# Editing a nanobody against YfcL

The nanobody covered a mostly helical surface of the YfcL protein from Ferrimonas, where aromatic and aliphatic side chains lay among small glycines and several acidic residues.

Target sequence: MLERWDEICHQWVAEHLENGSDDEVFASGYLQGHFAVVLAGLEQQAEVSLTDLESRMEAHLEQARSELAPGDMALVQGAWAELAQRLS

Starting nanobody: QWQLVESGGGLVQAGGSLRLSCTASGFTGRIAYFAWYRQTAGNEREWVAFINYAGIIFYAKSVKGRFTISRDNAKNTVYLQMNSLKPEDTAVYYCATRGEVSSEEQVKTYWGQGTPVTVSS

Predicted structure:
């Protein structure tokens, strides 16, 4: 499960790197950094669900709000919504 | 006051190697990523390699296995080691980053001036 989610995210980021705007490259690349940390944390659980992934991602993004300008935060939130659709 | 300074470009024969560097200065917050792009005359810039703040790396298919991106956080420098160069690698190479500088209120993408690479057959 975690390996499949990682593959989906990698493919999604690669699409933006090849064809995306500067904003899309930023948002997908930034989000992937948090996504990778979340996946590493979930590897320690015997069983993981999409709800577990979503919960941890939302916590990470809330913390990111203190690091990002409001416009960039909005871009990252939109990127998460896009990626989350692909995971479901 | 901010700078992205590329270096390491030049003329090299096919099969040779070059190492590009890009040093960032004047950024006050987290640098979200470094990336290398390249551009040939009359074409749009093409993505080459990417490294994010977590150290996750991506390469374009045309360079995978031949090019290696790395970063030195202490020096705010990104490198592109280019091996087994082909004439089709001839381009102006740009580094790009995303961050905040003290002279601007918003974060945006910043581009270097470019360093030319010519690979002769």
């Amino acid at each position: 499960m975690l390996e499949r989610w990682d593959e989906i995210c990698h493919q999604w980021v690669a699409e933006h790197l090849e064809n995306g705007s500067d904003d899309e490259v930023f948002a997908s690349g930034y989000l992937q950094g948090h996504f990778a940390v979340v996946l590493a944390g979930l590897e320690q659980q015997a069983e993981v669900s999409l709800t577990d992934l979503e919960s941890r991602m939302e916590a990470h993004l809330e913390q990111a709000r203190s690091e990002l300008a409001p416009g960039d935060m909005a871009l990252v939130q939109g990127a998460w919504a896009e990626l989350a659709q692909r995971l479901s | 006051q901010w700078q992205l300074v590329e270096s390491g470009g030049g003329l090299v024969q096919a099969g040779g190697s070059l190492r590009l560097s890009c040093t960032a200065s004047g950024f006050t917050g987290r640098i979200a990523y470094f990336a290398w792009y390249r551009q040939t005359a009359g074409n749009e810039r093409e993505w080459v390699a990417f490294i994010n703040y977590a150290g996750i790396i991506f390469y374009a298919k045309s360079v995978k296995g031949r090019f290696t991106i790395s970063r030195d956080n202490a020096k705010n420098t990104v490198y592109l080691q280019m091996n087994s160069l082909k004439p089709e690698d001839t381009a102006v190479y740009y580094c790009a980053t995303r961050g905040e500088v003290s002279s601007e209120e918003q974060v945006k993408t910043y581009w270097g001036q470019g360093t030319p690479v010519t690979v002769s057959s």

All structures and outcomes here came from computation, and none was measured in the laboratory. Residues are numbered sequentially along each chain, not by an antibody scheme. Each edit was made to the best nanobody so far, called the working design, and judged against it.

1. Changing phenylalanine 50 to valine in CDR2 was predicted to weaken binding. The binder's ring had rested against target Leu17, Val25 and Gly29, and the variant could not be placed reliably on the target. Valine is also hydrophobic, but was probably too short to span this patch.

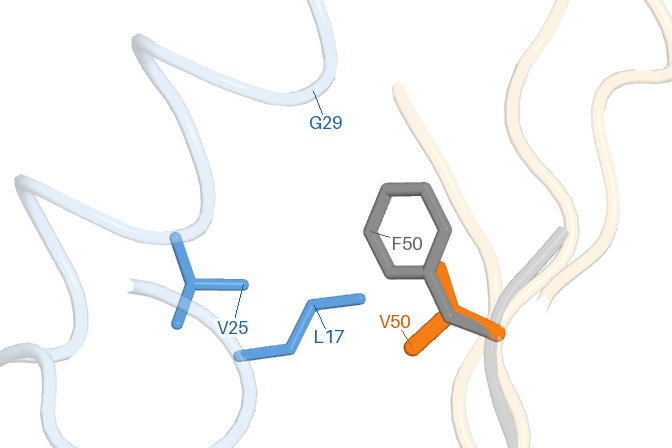
Phenylalanine 50 to valine, overlaid on the earlier pose, with the old side chain gray, the new one orange and target Leu17, Val25 and Gly29 blue. Throughout, dashed lines are the polar contacts of just the one model drawn; the text counts only contacts that most of the models share.

2. The edit of phenylalanine 58 to threonine in CDR2 left predicted binding about the same. The ring had covered target His10, Val13, Leu17 and Gln32, whereas threonine met Gly33 and Ala36 in a shifted pose. Binder Arg30 lost its salt bridge to target Glu67, but new framework contacts, including binder Tyr37 against target Leu17, may have compensated. The working design stayed as it was.

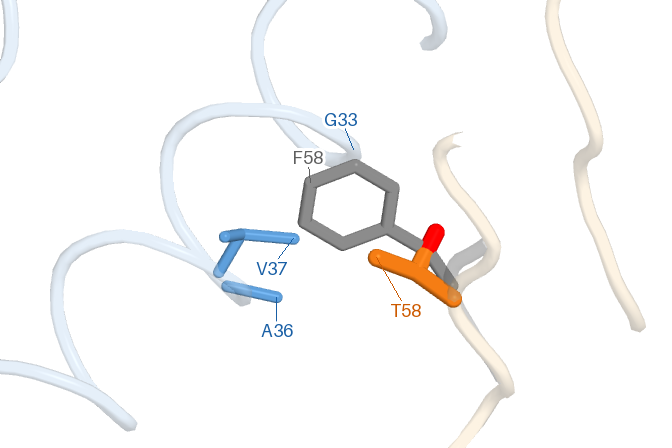
Phenylalanine 58 to threonine in the new pose, with target Gly33, Ala36 and Val37.

3. With valine 107 changed to glycine in CDR3, the design was predicted to bind far more tightly. Valine had leaned against target Asp72, while glycine formed a backbone hydrogen bond to it. Removing a nonpolar side chain plausibly let the main chain approach the carboxylate, a better chemical match. This became the working design.

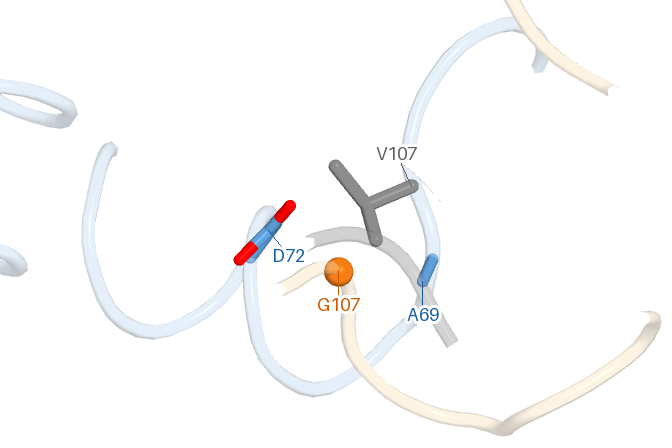
Valine 107 to glycine, with target Ala69 and Asp72.

4. Editing asparagine 52 to leucine in CDR2 was predicted to destabilize the complex greatly. Asparagine had hydrogen-bonded to the backbone of target Gly29, which a leucine side chain cannot do. Leucine lay against target Tyr30 instead, the pose moved, and CDR1 lost contacts with target Val25, Phe26 and Glu67. The hydrogen bond may therefore have helped position the binder.

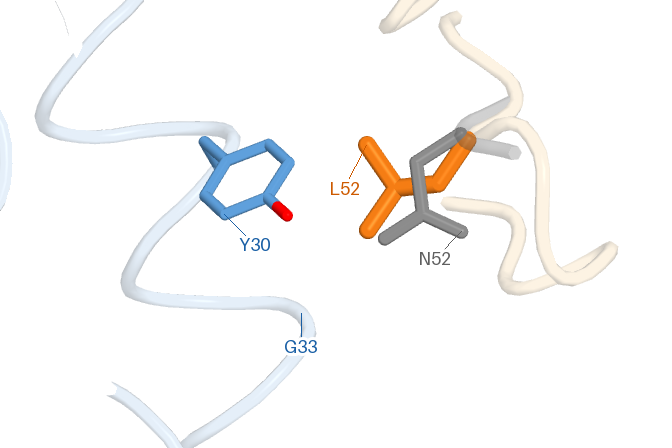
Asparagine 52 to leucine in the new pose, with target Tyr30 and Gly33.

5. Changing isoleucine 56 to phenylalanine in CDR2 made predicted binding stronger. Isoleucine had touched target Gln32, and the ring extended this contact to Gly33 and Ala36, whose small size probably left room for a broad, flat group. Binder Asn52 also gained a hydrogen bond to target Gln32, although binder Tyr53 lost one to the backbone of target Tyr30. The edit joined Gly107 in the working design.

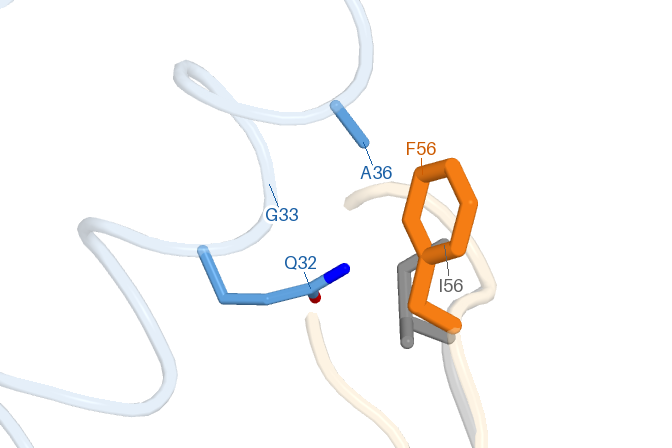
Isoleucine 56 to phenylalanine, with target Gln32, Gly33 and Ala36.

6. The design with tyrosine 33 changed to tryptophan in CDR1 was predicted to bind far worse. Both rings contacted target Val25 and Phe26, but binder Tyr53 lost its hydrogen bond to the backbone of target His34. The bulkier ring may have disturbed the neighboring loop, though the contacts only partly explained so large an effect.

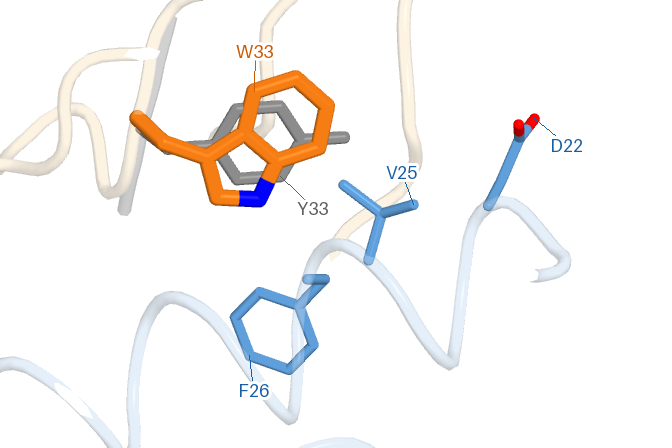
Tyrosine 33 to tryptophan, with target Asp22, Val25 and Phe26.

7. An edit of threonine 109 to isoleucine in CDR3 was predicted to diminish binding sharply. Either residue sat against target Asp22, so the contacts offered no clear cause. One possibility is that the carboxylate tolerated a hydroxyl beside it much better than a larger, wholly nonpolar group.

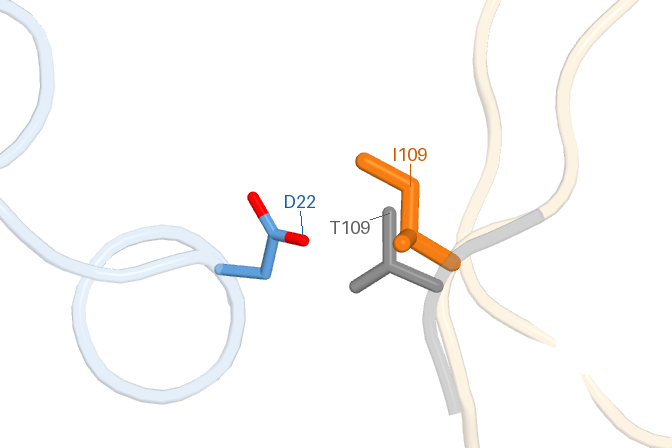
Threonine 109 to isoleucine, with target Asp22.

8. Switching arginine 98 to glutamate in CDR3 made predicted binding far weaker. Arginine had formed salt bridges with target Asp23 and Asp72 while lying against Phe26. No dependable pose emerged for the variant, most likely because the reversed charge turned attraction into repulsion.

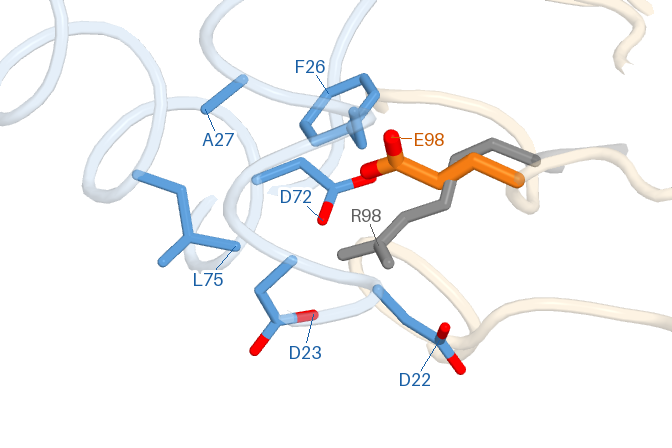
Arginine 98 to glutamate, overlaid on the earlier pose, with target residues including Asp23, Phe26 and Asp72.

9. With alanine 54 changed to valine in CDR2, the nanobody was predicted to bind much more weakly. Alanine had only grazed target Gly33. Valine made fuller contact there, but binder Tyr53 lost its hydrogen bond to the backbone of target His34. In a tight space, a branched side chain may have pushed its neighbor out of place.

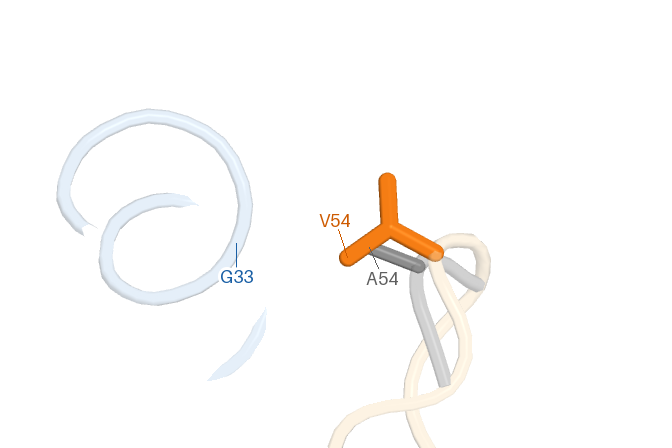
Alanine 54 to valine, with target Gly33.

10. Editing tyrosine 53 to aspartate in CDR2 was predicted to destabilize the complex severely. Tyrosine had covered target Tyr30 and Gly33 and hydrogen-bonded to His34, whereas aspartate found no lasting partner. The binder also lost its salt bridge to target Glu67 and its hydrogen bond to target Ala69. A short, charged group presumably could not replace the ring's packing.

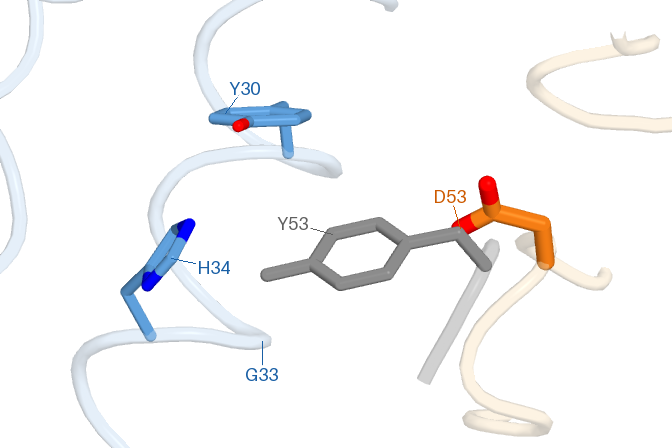
Tyrosine 53 to aspartate, with target Tyr30, Gly33 and His34.

11. Changing glutamate 100 to asparagine in CDR3 made little difference to predicted binding. Glutamate had touched target Ala69 and hydrogen-bonded to its backbone, while asparagine merely brushed that residue. The bond apparently contributed little, perhaps because water could supply a similar one.

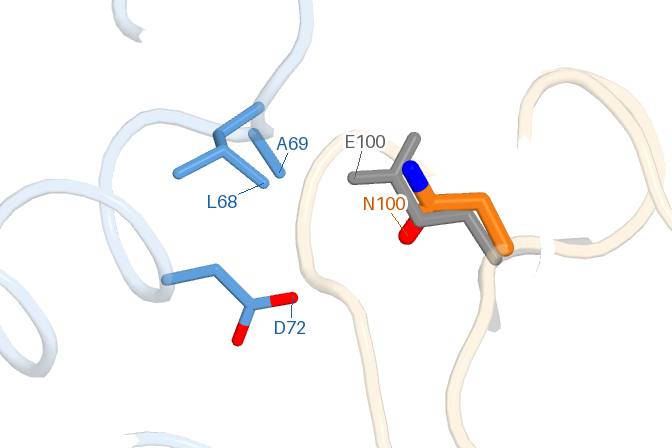
Glutamate 100 to asparagine, with target Leu68, Ala69 and Asp72.

12. The design with glutamine 106 changed to glycine in CDR3 was predicted to bind about as well as the working design. Contact with target Gly71 gave way to a faint touch on Ala69, suggesting that the glutamine side chain carried little of the interface.

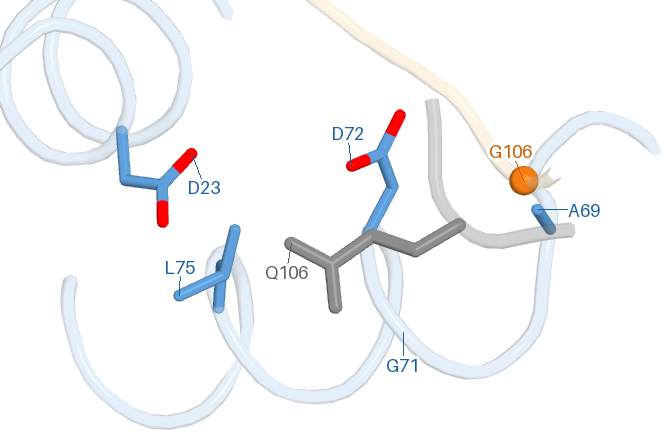
Glutamine 106 to glycine, with target residues including Ala69 and Gly71.

13. Shortening glutamate 100 to aspartate left predicted binding essentially unchanged. Aspartate kept the charge but lost the hydrogen bond to target Ala69 and made no consistent contact. Again, that bond appeared dispensable.

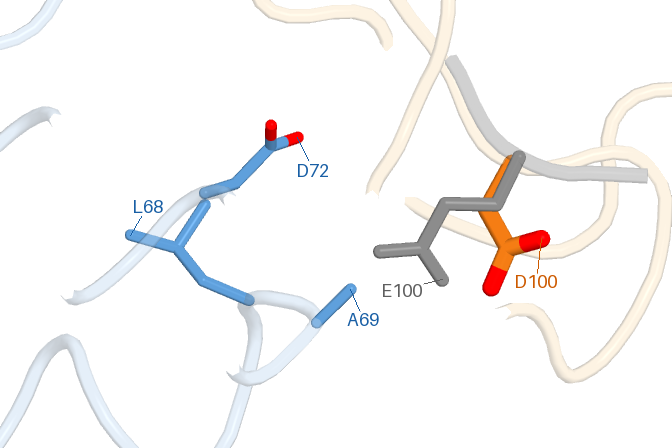
Glutamate 100 to aspartate, with target Leu68, Ala69 and Asp72.

14. The edit of glutamine 106 to arginine was predicted neither to boost nor to diminish binding appreciably. Arginine kept the contact with target Gly71, reached Leu75 and formed a salt bridge with Asp23. The cost of desolvating and ordering a long, charged side chain may have offset these additions. The edit was not carried forward.

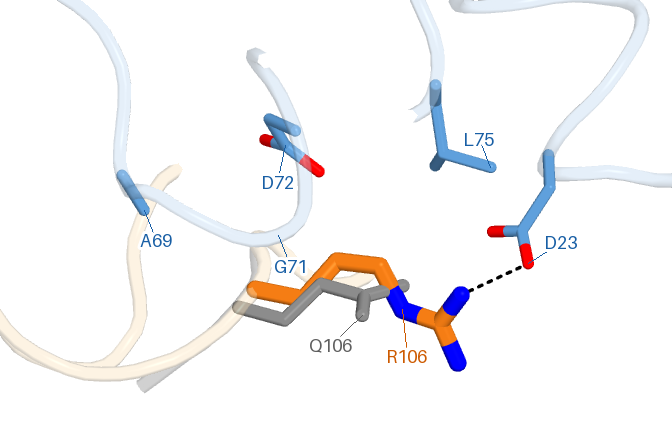
Glutamine 106 to arginine, with target residues including Asp23, Gly71 and Leu75.

15. After a change of glutamate 100 to alanine, predicted binding was about the same. Alanine gave up the contact with target Ala69 and settled against nothing else. Neither the charge nor the reach of glutamate seemed to provide a net benefit.

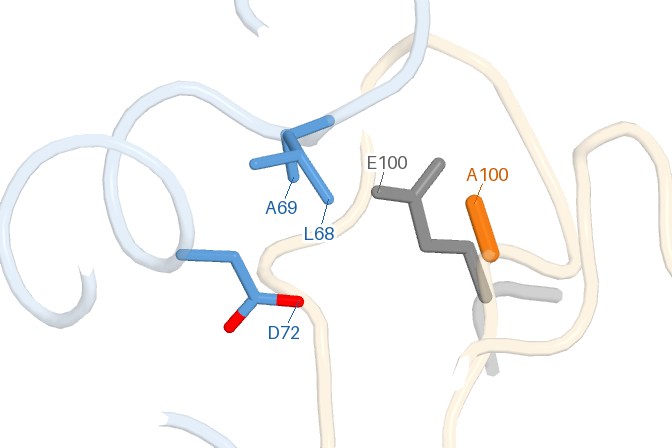
Glutamate 100 to alanine, with target Leu68, Ala69 and Asp72.

16. Changing asparagine 52 to leucine, now with binder Phe56 present, gave a design predicted to bind far worse. Hydrogen bonds to target Gln32 and the Gly29 backbone were replaced by contact with target Tyr30. The binder shifted and lost packing against target Leu17, Glu18 and Val25. As in design 4, the amide appeared to hold the pose in register.

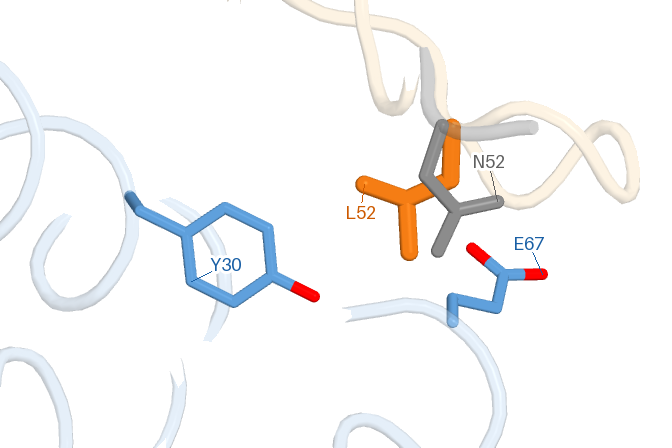
Asparagine 52 to leucine in the new pose, with target Tyr30 and Glu67.

17. Editing tyrosine 53 to phenylalanine kept predicted binding roughly level. The hydrogen bonds to target His34 disappeared, but the ring lay against target Tyr30, Gly33 and His34, and binder Ala54 settled onto target Gly33. Together with design 10, this suggested that the ring mattered more than its hydroxyl. The working design retained tyrosine.

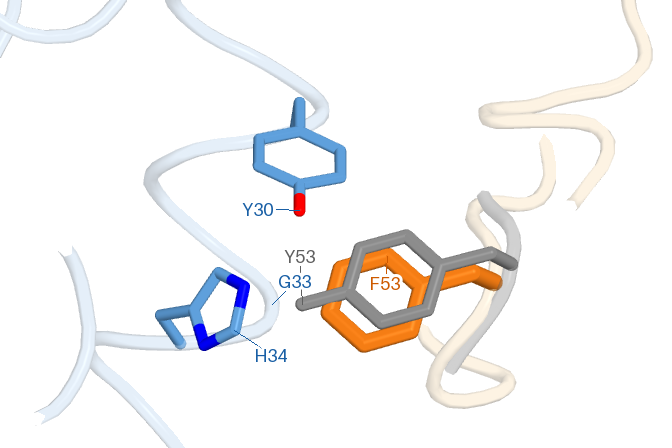
Tyrosine 53 to phenylalanine, with target Tyr30, Gly33 and His34.

18. Changing glutamate 100 to isoleucine was predicted to boost binding. The hydrogen bond to target Ala69 gave way to packing against target Tyr30 and Glu67. Binder Val101 gained a backbone-to-backbone hydrogen bond with target Ala69, and binder Ser102 met target Glu67. Binder Tyr53 traded a hydrogen bond to the target's His34 side chain for one to its Tyr30 backbone. Since asparagine, aspartate and alanine had changed little, the gain probably came from hydrophobic bulk rather than loss of charge. The edit was kept.

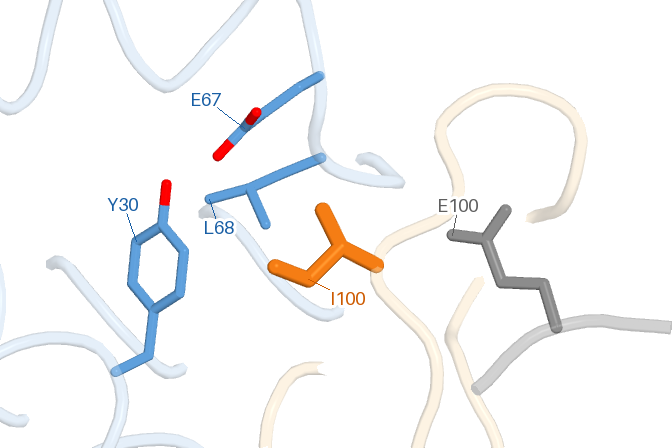
Glutamate 100 to isoleucine in the new pose, with target Tyr30, Glu67 and Leu68.

The best overall was design 18, which combined valine 107 to glycine, isoleucine 56 to phenylalanine and glutamate 100 to isoleucine. Its interface was modelled with confidence, and it was predicted to bind far better than the starting nanobody.

Final nanobody: QWQLVESGGGLVQAGGSLRLSCTASGFTGRIAYFAWYRQTAGNEREWVAFINYAGFIFYAKSVKGRFTISRDNAKNTVYLQMNSLKPEDTAVYYCATRGIVSSEEQGKTYWGQGTPVTVSS

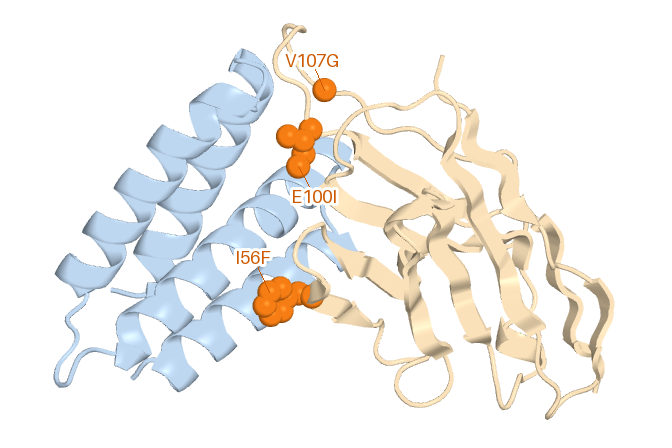
The final complex, with the target pale blue, the binder pale orange and the side chains that differ from the start as orange spheres.

Against this target, the predictions favored aromatic rings at binder positions 50, 53 and 56, covering the helical surface around target Gly29 and Gly33. They also favored polar anchors: binder Asn52 on the target backbone, and binder Arg98 between target Asp23 and Asp72. In CDR3, they preferred a sizeable hydrophobic side chain at 100, against target Tyr30, and glycine at 107, offering its backbone to target Asp72. Binder positions 58 and 106 tolerated the edits tried, although the pose moved with threonine at 58. The predictions argued against acidic residues at binder positions 53 and 98, leucine at 52, a smaller side chain at 50, and extra bulk in place of binder Tyr33, Ala54 or Thr109.